The target was Mini-ribonuclease 3 from Erysipelotrichales.

Target sequence: MRPELINASVLAYLGDSIFEVLVRDYLVKESGFVKPNDLQREAVKYVSASSHAAFMHDMLDEEFFSADEVGTYKRGRNTKGSKNESLDHMHSTGFEAVIGTLYLEENFDRIKVIFERYKQYINNK

Starting nanobody, numbered sequentially along the chain: EVQLVESGGGLVQPGGSLRLSCAASGRTYLILSLAWYRQAPGKGRELVAGIDFLGDTKYADSVKGRFTISRDNAKNTLYLQMNSLRPEDTAVYYCVAQMLNSGGGLSHREEDFNYWGQGTLVTVSS

Computed backbone of the complex, before any changes:
Amino acid sequence: MRPELINASVLAYLGDSIFEVLVRDYLVKESGFVKPNDLQREAVKYVSASSHAAFMHDMLDEEFFSADEVGTYKRGRNTKGSKNESLDHMHSTGFEAVIGTLYLEENFDRIKVIFERYKQYINNK
Amino acid sequence: EVQLVESGGGLVQPGGSLRLSCAASGRTYLILSLAWYRQAPGKGRELVAGIDFLGDTKYADSVKGRFTISRDNAKNTLYLQMNSLRPEDTAVYYCVAQMLNSGGGLSHREEDFNYWGQGTLVTVSS
């Protein structure tokens, strides 16, 4: 599939789903929480728009992402959302578009690298 | 939508080998994981082996060291190599796919598999 030919909001939709699966799997296996409500509350730390936005801001400053990934992020960030969409949601859509693009490219090693860095970021604040 | 077609089942003597194949077609890019489940007569379904999109595998304790799951992404085909077969391996073997919106993780639970093949019968007897 050619991600550059796909609407960026569709890429973000895909990326949102992939990222949520990674978070759930990590928390079930690694968090120590066993009750579904505790796992869901912990997941919010990882899947919130504000967390995605903060991560993107700091990782762009570190030049963590490739030029292609930055281009994809900008496509997702610049999609039209609802008229009340926050800046955090715009940045989150950009992050999710990167994940969705990498998934369609079958670049799963890069998704693993990003997710490991993201876990470190969230856990170290 | 995804279609799953199993092949390779049959009758084999104890100690023998079989290789199962599962061809996936349709919107295969939405598949997060593939697995083999089996159901022996009068028993419930059980996980045999699974593989997720990251390449991580899981095996039932009863088949570890005897069965190997593998996936060819270019052919959208899942395989199960079954060696040292025993009469208790007799079952219908199902290829199963977990889709992106299953709501589950990557733990290969029965409820997380959205699509099931028709099954292929494996009979192990002398």

All structures and effects on binding were predicted by computation, not measured.

## Step 1

G103Y/G104A, in the binder's CDR3, gave a predicted loss against the starting design, which remained the reference. The backbone of G103 had formed a hydrogen bond with target R24, whereas the tyrosine only grazed that residue. A104 lost the glycine's light contact with target V21 and R24. Elsewhere, binder L100 left target L14 and binder L54 gained target F108. The loop may have needed glycine's flexibility to present its backbone to the arginine.

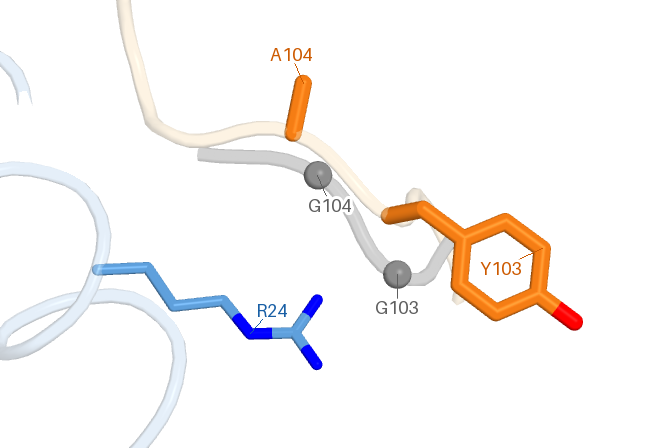
G103Y/G104A beside target R24, with old side chains in gray, new ones in orange and the target in blue. Here and below, any dashes link polar atoms that lie close in one sampled model; the text goes by what most predictions agree on, which may be fewer bonds.

## Step 2

The predicted effect of L54D/N101H was strongly negative. L54 in CDR2 had rested against target K112, while N101 in CDR3 had no stable partner. Aspartate could in principle pair with that lysine, but the variant could not be placed reliably, so the cause remained unclear.

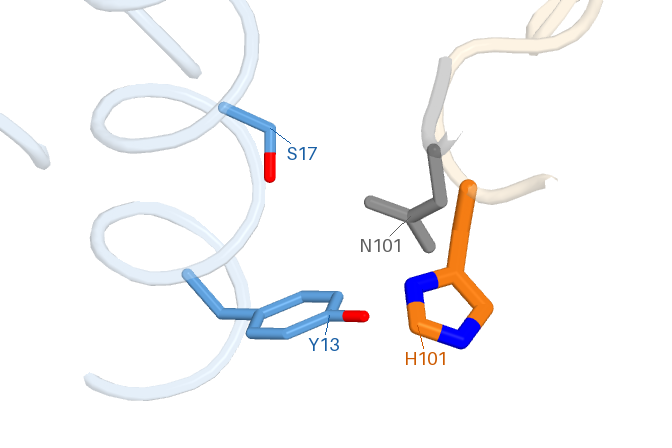
N101H near target Y13 and S17, with the variant overlaid on the earlier pose.

## Step 3

Y29K/G103Q/G104R produced a large predicted loss. In the reference, Y29 in CDR1 lay against target M1 and made a backbone hydrogen bond to target Y103. The variant, whose binding mode was uncertain, lacked that ring and both glycines near target R24. Charge repulsion between the new arginine and target R24 may also have contributed.

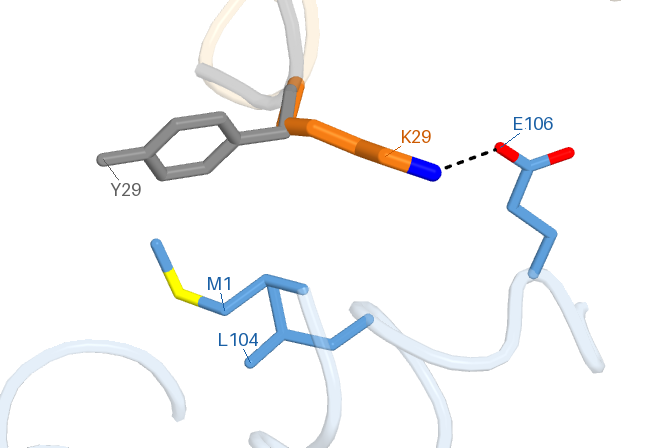
Y29K with target M1, L104 and E106.

## Step 4

L32F/G104K/S107T also had a strongly negative predicted effect. L32 in CDR1 had fitted against target V21 and Y103, and S107 in CDR3 had brushed target D25 and K29. No dependable complex emerged. Phenylalanine may have been too bulky, or the new lysine unwelcome near target R24.

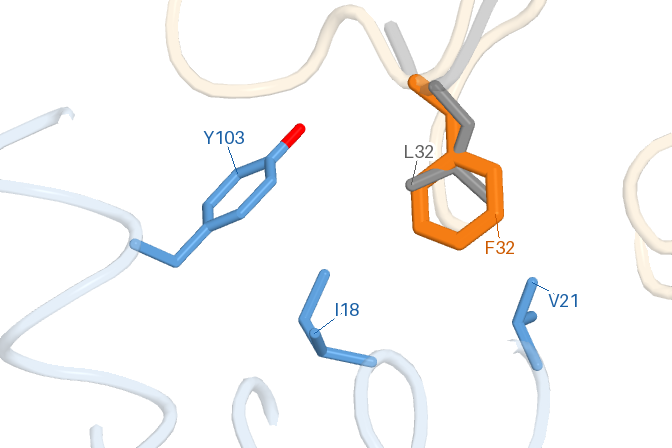
L32F among target I18, V21 and Y103.

## Step 5

Y29L/N101K led to a large predicted loss, with no trustworthy placement of the binder. Of the two original residues, only Y29 had steady contacts, with target M1 and Y103. Leucine kept hydrophobic character but lacked the flat ring, a possible cause that this pair did not isolate.

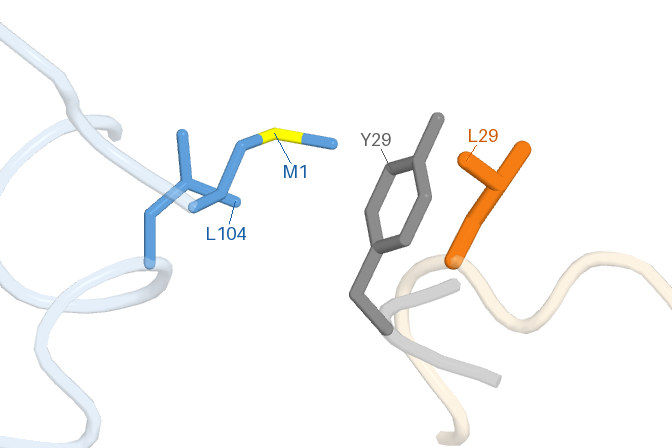
Y29L near target M1 and L104, with the variant overlaid on the earlier pose.

## Step 6

D52N/G105T brought a predicted gain and became the reference. G105 in CDR3 had only skimmed target D25, but threonine settled against target R24, D25 and V28. Binder Y29 also picked up target L104. Position 52 in CDR2 had no stable contact before or after. The added surface of a small side chain was a plausible explanation, although removing the charge at 52 could have helped too.

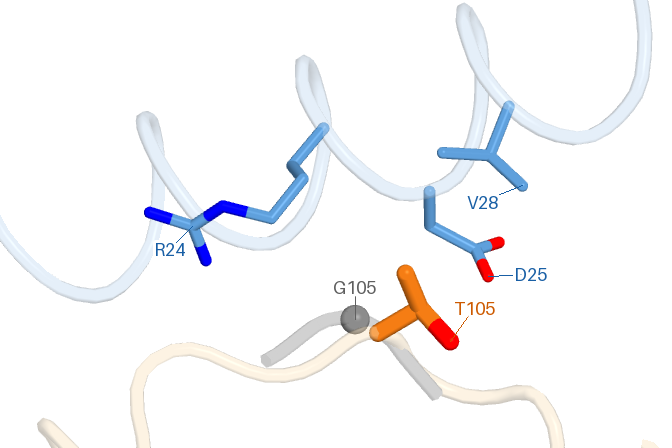
G105T with target R24, D25 and V28.

## Step 7

For S102P/R109A, the predicted effect was negative. Neither CDR3 position engaged the target steadily in either design, yet binder T105 lost its packing against target D25 and V28. This suggested an indirect change in loop shape, perhaps from proline's restricted backbone.

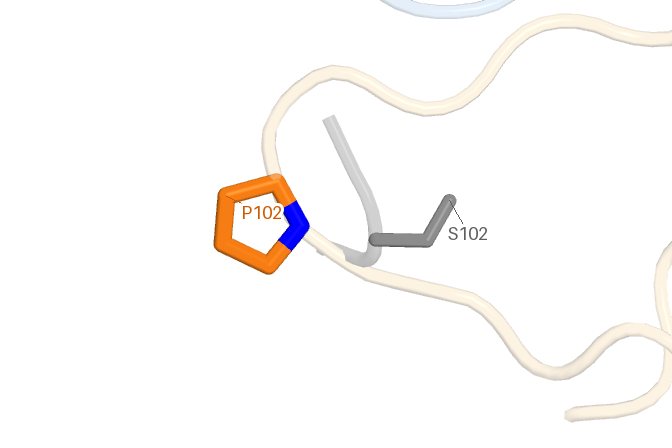
S102P, with no target residue close enough to draw.

## Step 8

A large predicted loss followed Y29M/F53I. F53 in CDR2 had occupied a hydrophobic patch formed by target L22, Y103 and F108, while binder Y29 covered target M1 and L104. Both replacements were nonpolar, but the binder's position became uncertain. Aromatic shape may therefore have mattered at one or both sites.

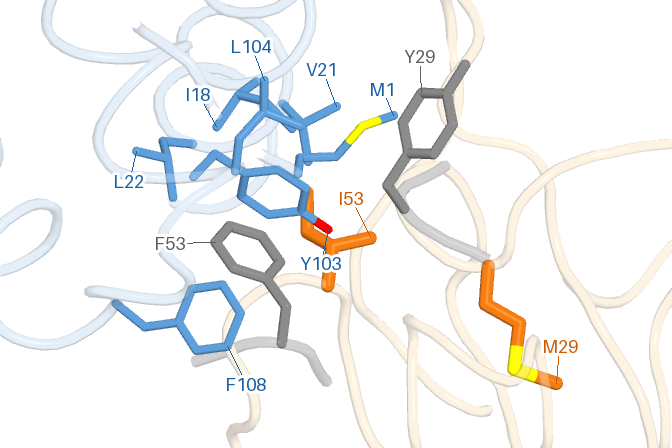
Y29M/F53I with target M1, I18, V21, L22, Y103, L104 and F108.

## Step 9

F53M/L106P was strongly negative in predicted effect and yielded no reliable complex. Methionine replaced the ring facing target L22, Y103 and F108. L106 in CDR3 had leaned on target V21 and D25, with a backbone hydrogen bond to the latter. Proline lacks an amide hydrogen and leucine's reach, so it could have disrupted both interactions.

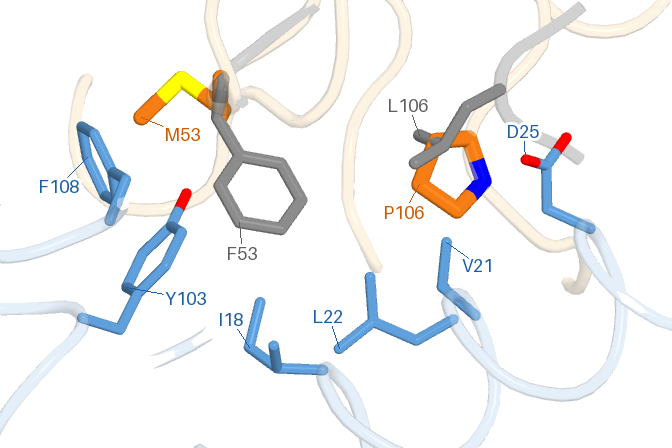
F53M/L106P overlaid on the earlier pose, with target I18, V21, L22, D25, Y103 and F108.

## Step 10

Y29D/G103E resulted in a large predicted loss. Aspartate put a charge where the tyrosine had met nonpolar target M1 and L104, probably a poor match. Binder G103 touched target R24 only lightly in this reference. Glutamate offered a complementary charge, but the modelled complex was too uncertain to show any pairing.

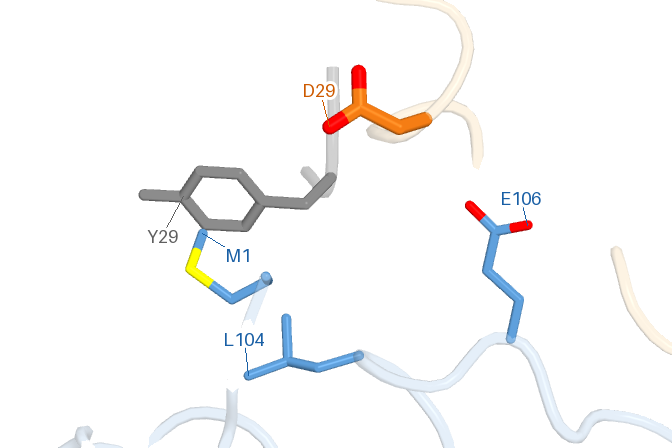
Y29D beside target M1, L104 and E106.

## Step 11

With Y29M/N101M/G103L, the predicted effect was again strongly negative, and the new contacts could not be established. N101 had no steady contact to lose. Suspicion therefore fell on removing the ring beside target M1 and L104, or on adding bulk at the glycine near target R24.

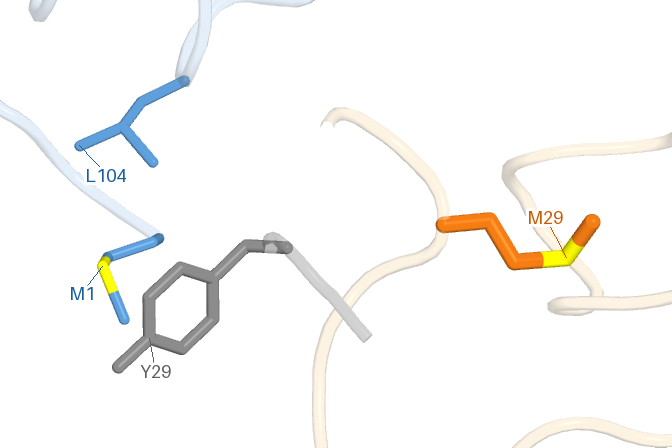
Y29M near target M1 and L104, with the variant overlaid on the earlier pose.

## Step 12

Y29L/L106Q gave a large predicted loss and left the binding mode unresolved. Besides removing the tyrosine, it placed a polar amide where leucine had covered target V21 and D25. Glutamine could still donate a backbone hydrogen bond, so poorer side-chain packing at either position was a reasonable inference.

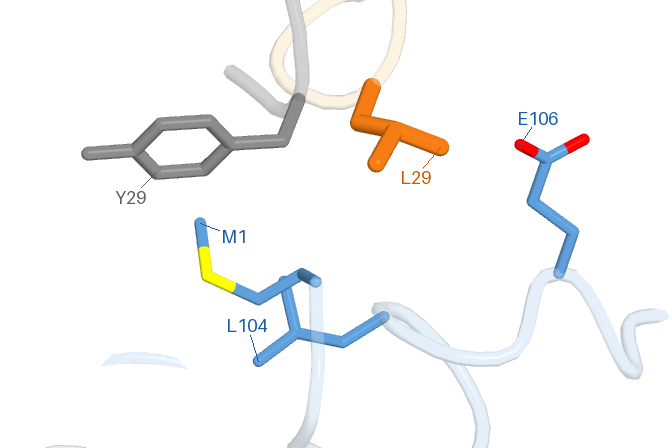
Y29L with target M1, L104 and E106.

## Step 13

Q98G/N101K/N114D was about neutral in predicted effect and was not carried forward. None of these CDR3 positions had held a stable contact, and afterwards only K101 grazed target V21. Binder Y29 lost target L104, and binder T105 lost target R24 and D25, without evident net cost. Tolerance of N101K here pointed to Y29L as the likelier problem in step 5.

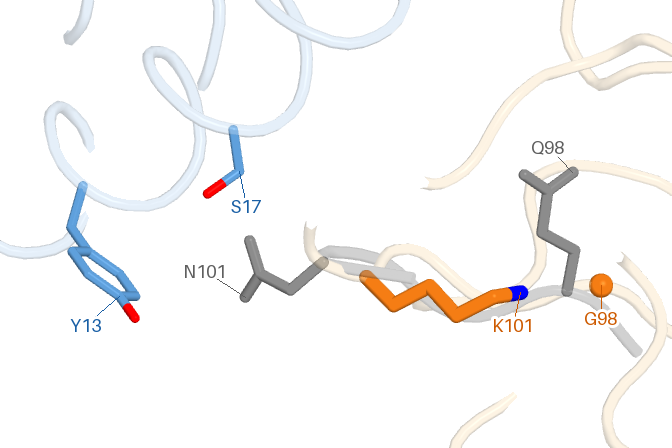
Q98G/N101K with target Y13 and S17.

## Step 14

L32H/F53L incurred a large predicted loss, and the binder found no convincing position. The original residues had together covered target V21, L22, Y103 and F108. A more polar histidine and a smaller, nonaromatic leucine probably suited this hydrophobic surface less well, though their effects could not be separated.

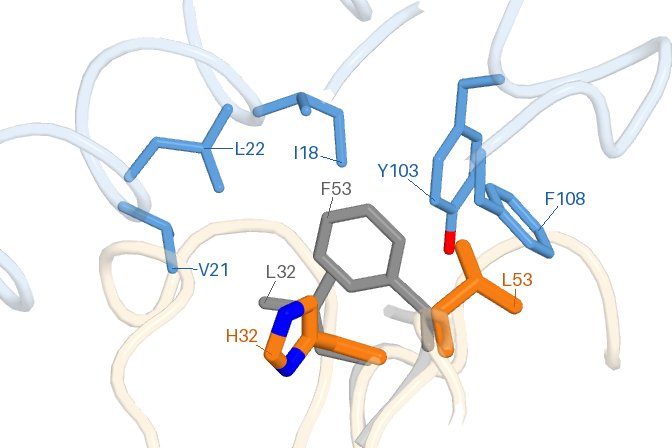
L32H/F53L overlaid on the earlier pose, with target I18, V21, L22, Y103 and F108.

## Step 15

The predicted effect of K58E/Q98G/F113M was positive, and all three mutations entered the reference. Position 58 in CDR2 and positions 98 and 113 in CDR3 made no steady target contact before or after. Binder G104 even lost a backbone hydrogen bond to target R24, and binder T105 lost packing against target R24 and D25. The contacts did not explain the gain.

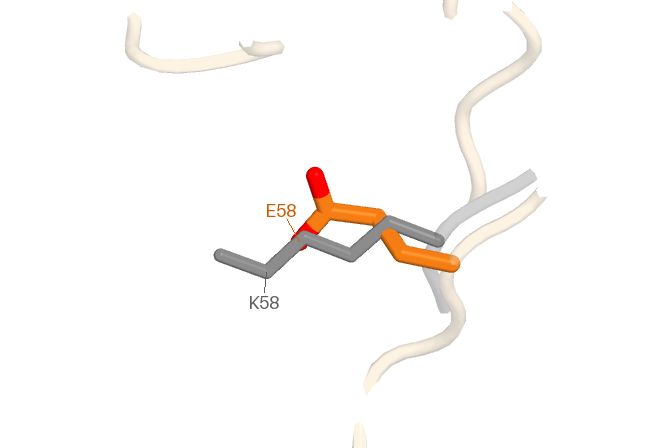
K58E, with no target residue near enough to show.

## Step 16

Y29L/D56Y came out as a large predicted loss. L29 kept the backbone hydrogen bond to target Y103 but lay against target E106 instead of M1. In CDR2, Y56 rested on target K112, which the aspartate had only brushed. Losing the ring's contact with target M1 fitted the earlier results at position 29, but removing an acid near the lysine might also have hurt.

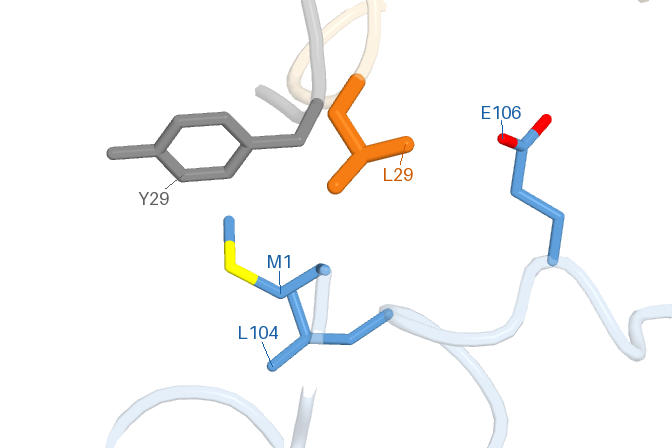
Y29L alongside target M1, L104 and E106.

## Step 17

N101K/N114D yielded a predicted gain and became the reference. Neither asparagine had a steady partner; K101 now lightly touched target V21, and D114 still had none. Elsewhere, binder D56 formed a salt bridge with target K112, binder G104 recovered its backbone hydrogen bond to target R24, and binder L32 gained packing against target Y103. In exchange, binder I31 lost its backbone hydrogen bond to target Y103, and binder L54 left target K112.

The same pair had been neutral alongside Q98G in step 13, before K58E/F113M was present. Its benefit thus appeared indirect and dependent on the surrounding sequence.

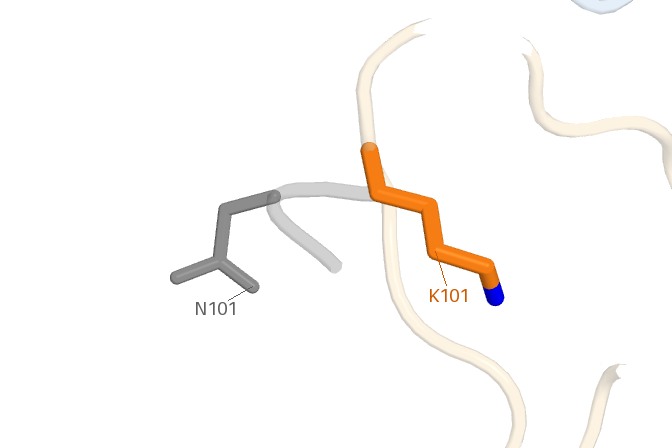
N101K, with the old binder overlaid on the new pose and no target residue close enough to draw.

## Resulting design

The best design carried D52N/K58E/Q98G/N101K/G105T/F113M/N114D. It showed a large predicted gain over the start, with a confidently modelled interface.

Final sequence: EVQLVESGGGLVQPGGSLRLSCAASGRTYLILSLAWYRQAPGKGRELVAGINFLGDTEYADSVKGRFTISRDNAKNTLYLQMNSLRPEDTAVYYCVAGMLKSGGTLSHREEDMDYWGQGTLVTVSS

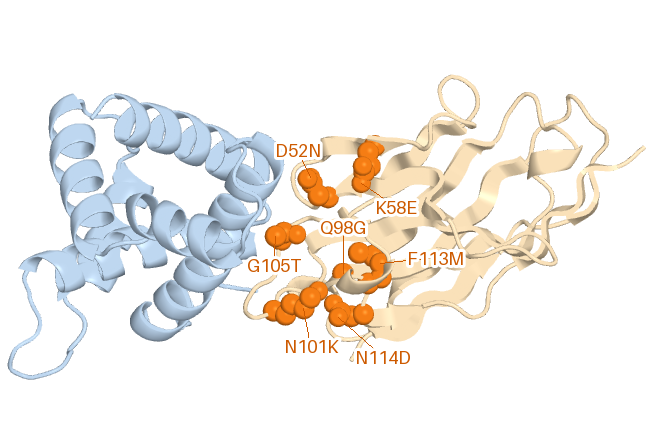
The final complex, with the target in pale blue, the binder in pale orange and side chains that differ from the start as orange spheres.

## What the target favored

The predictions favored a hydrophobic core around target Y103. It comprised binder Y29 against target M1, binder L32 against target V21 and Y103, and binder F53 against target L22, Y103 and F108. In CDR3, L100 covered target S17 and I18, while binder L106 covered target V21 and D25.

Polar contacts completed the site. Backbone hydrogen bonds joined binder Y29, G104 and L106 to target Y103, R24 and D25, respectively, and an acid at binder position 56 paired with target K112. The favored CDR3 kept glycines at 103 and 104, followed by a small threonine against target R24 and D25.

The predictions argued against removing the aromatic rings at binder positions 29 and 53, replacing the leucines at 32 and 106, or enlarging those two glycines. Both variants that put proline in CDR3 also lost ground. These mutations always came with others, so individual blame remained an inference. The predicted gains all came from keeping the core residues and changing positions at or beyond the edge of the interface.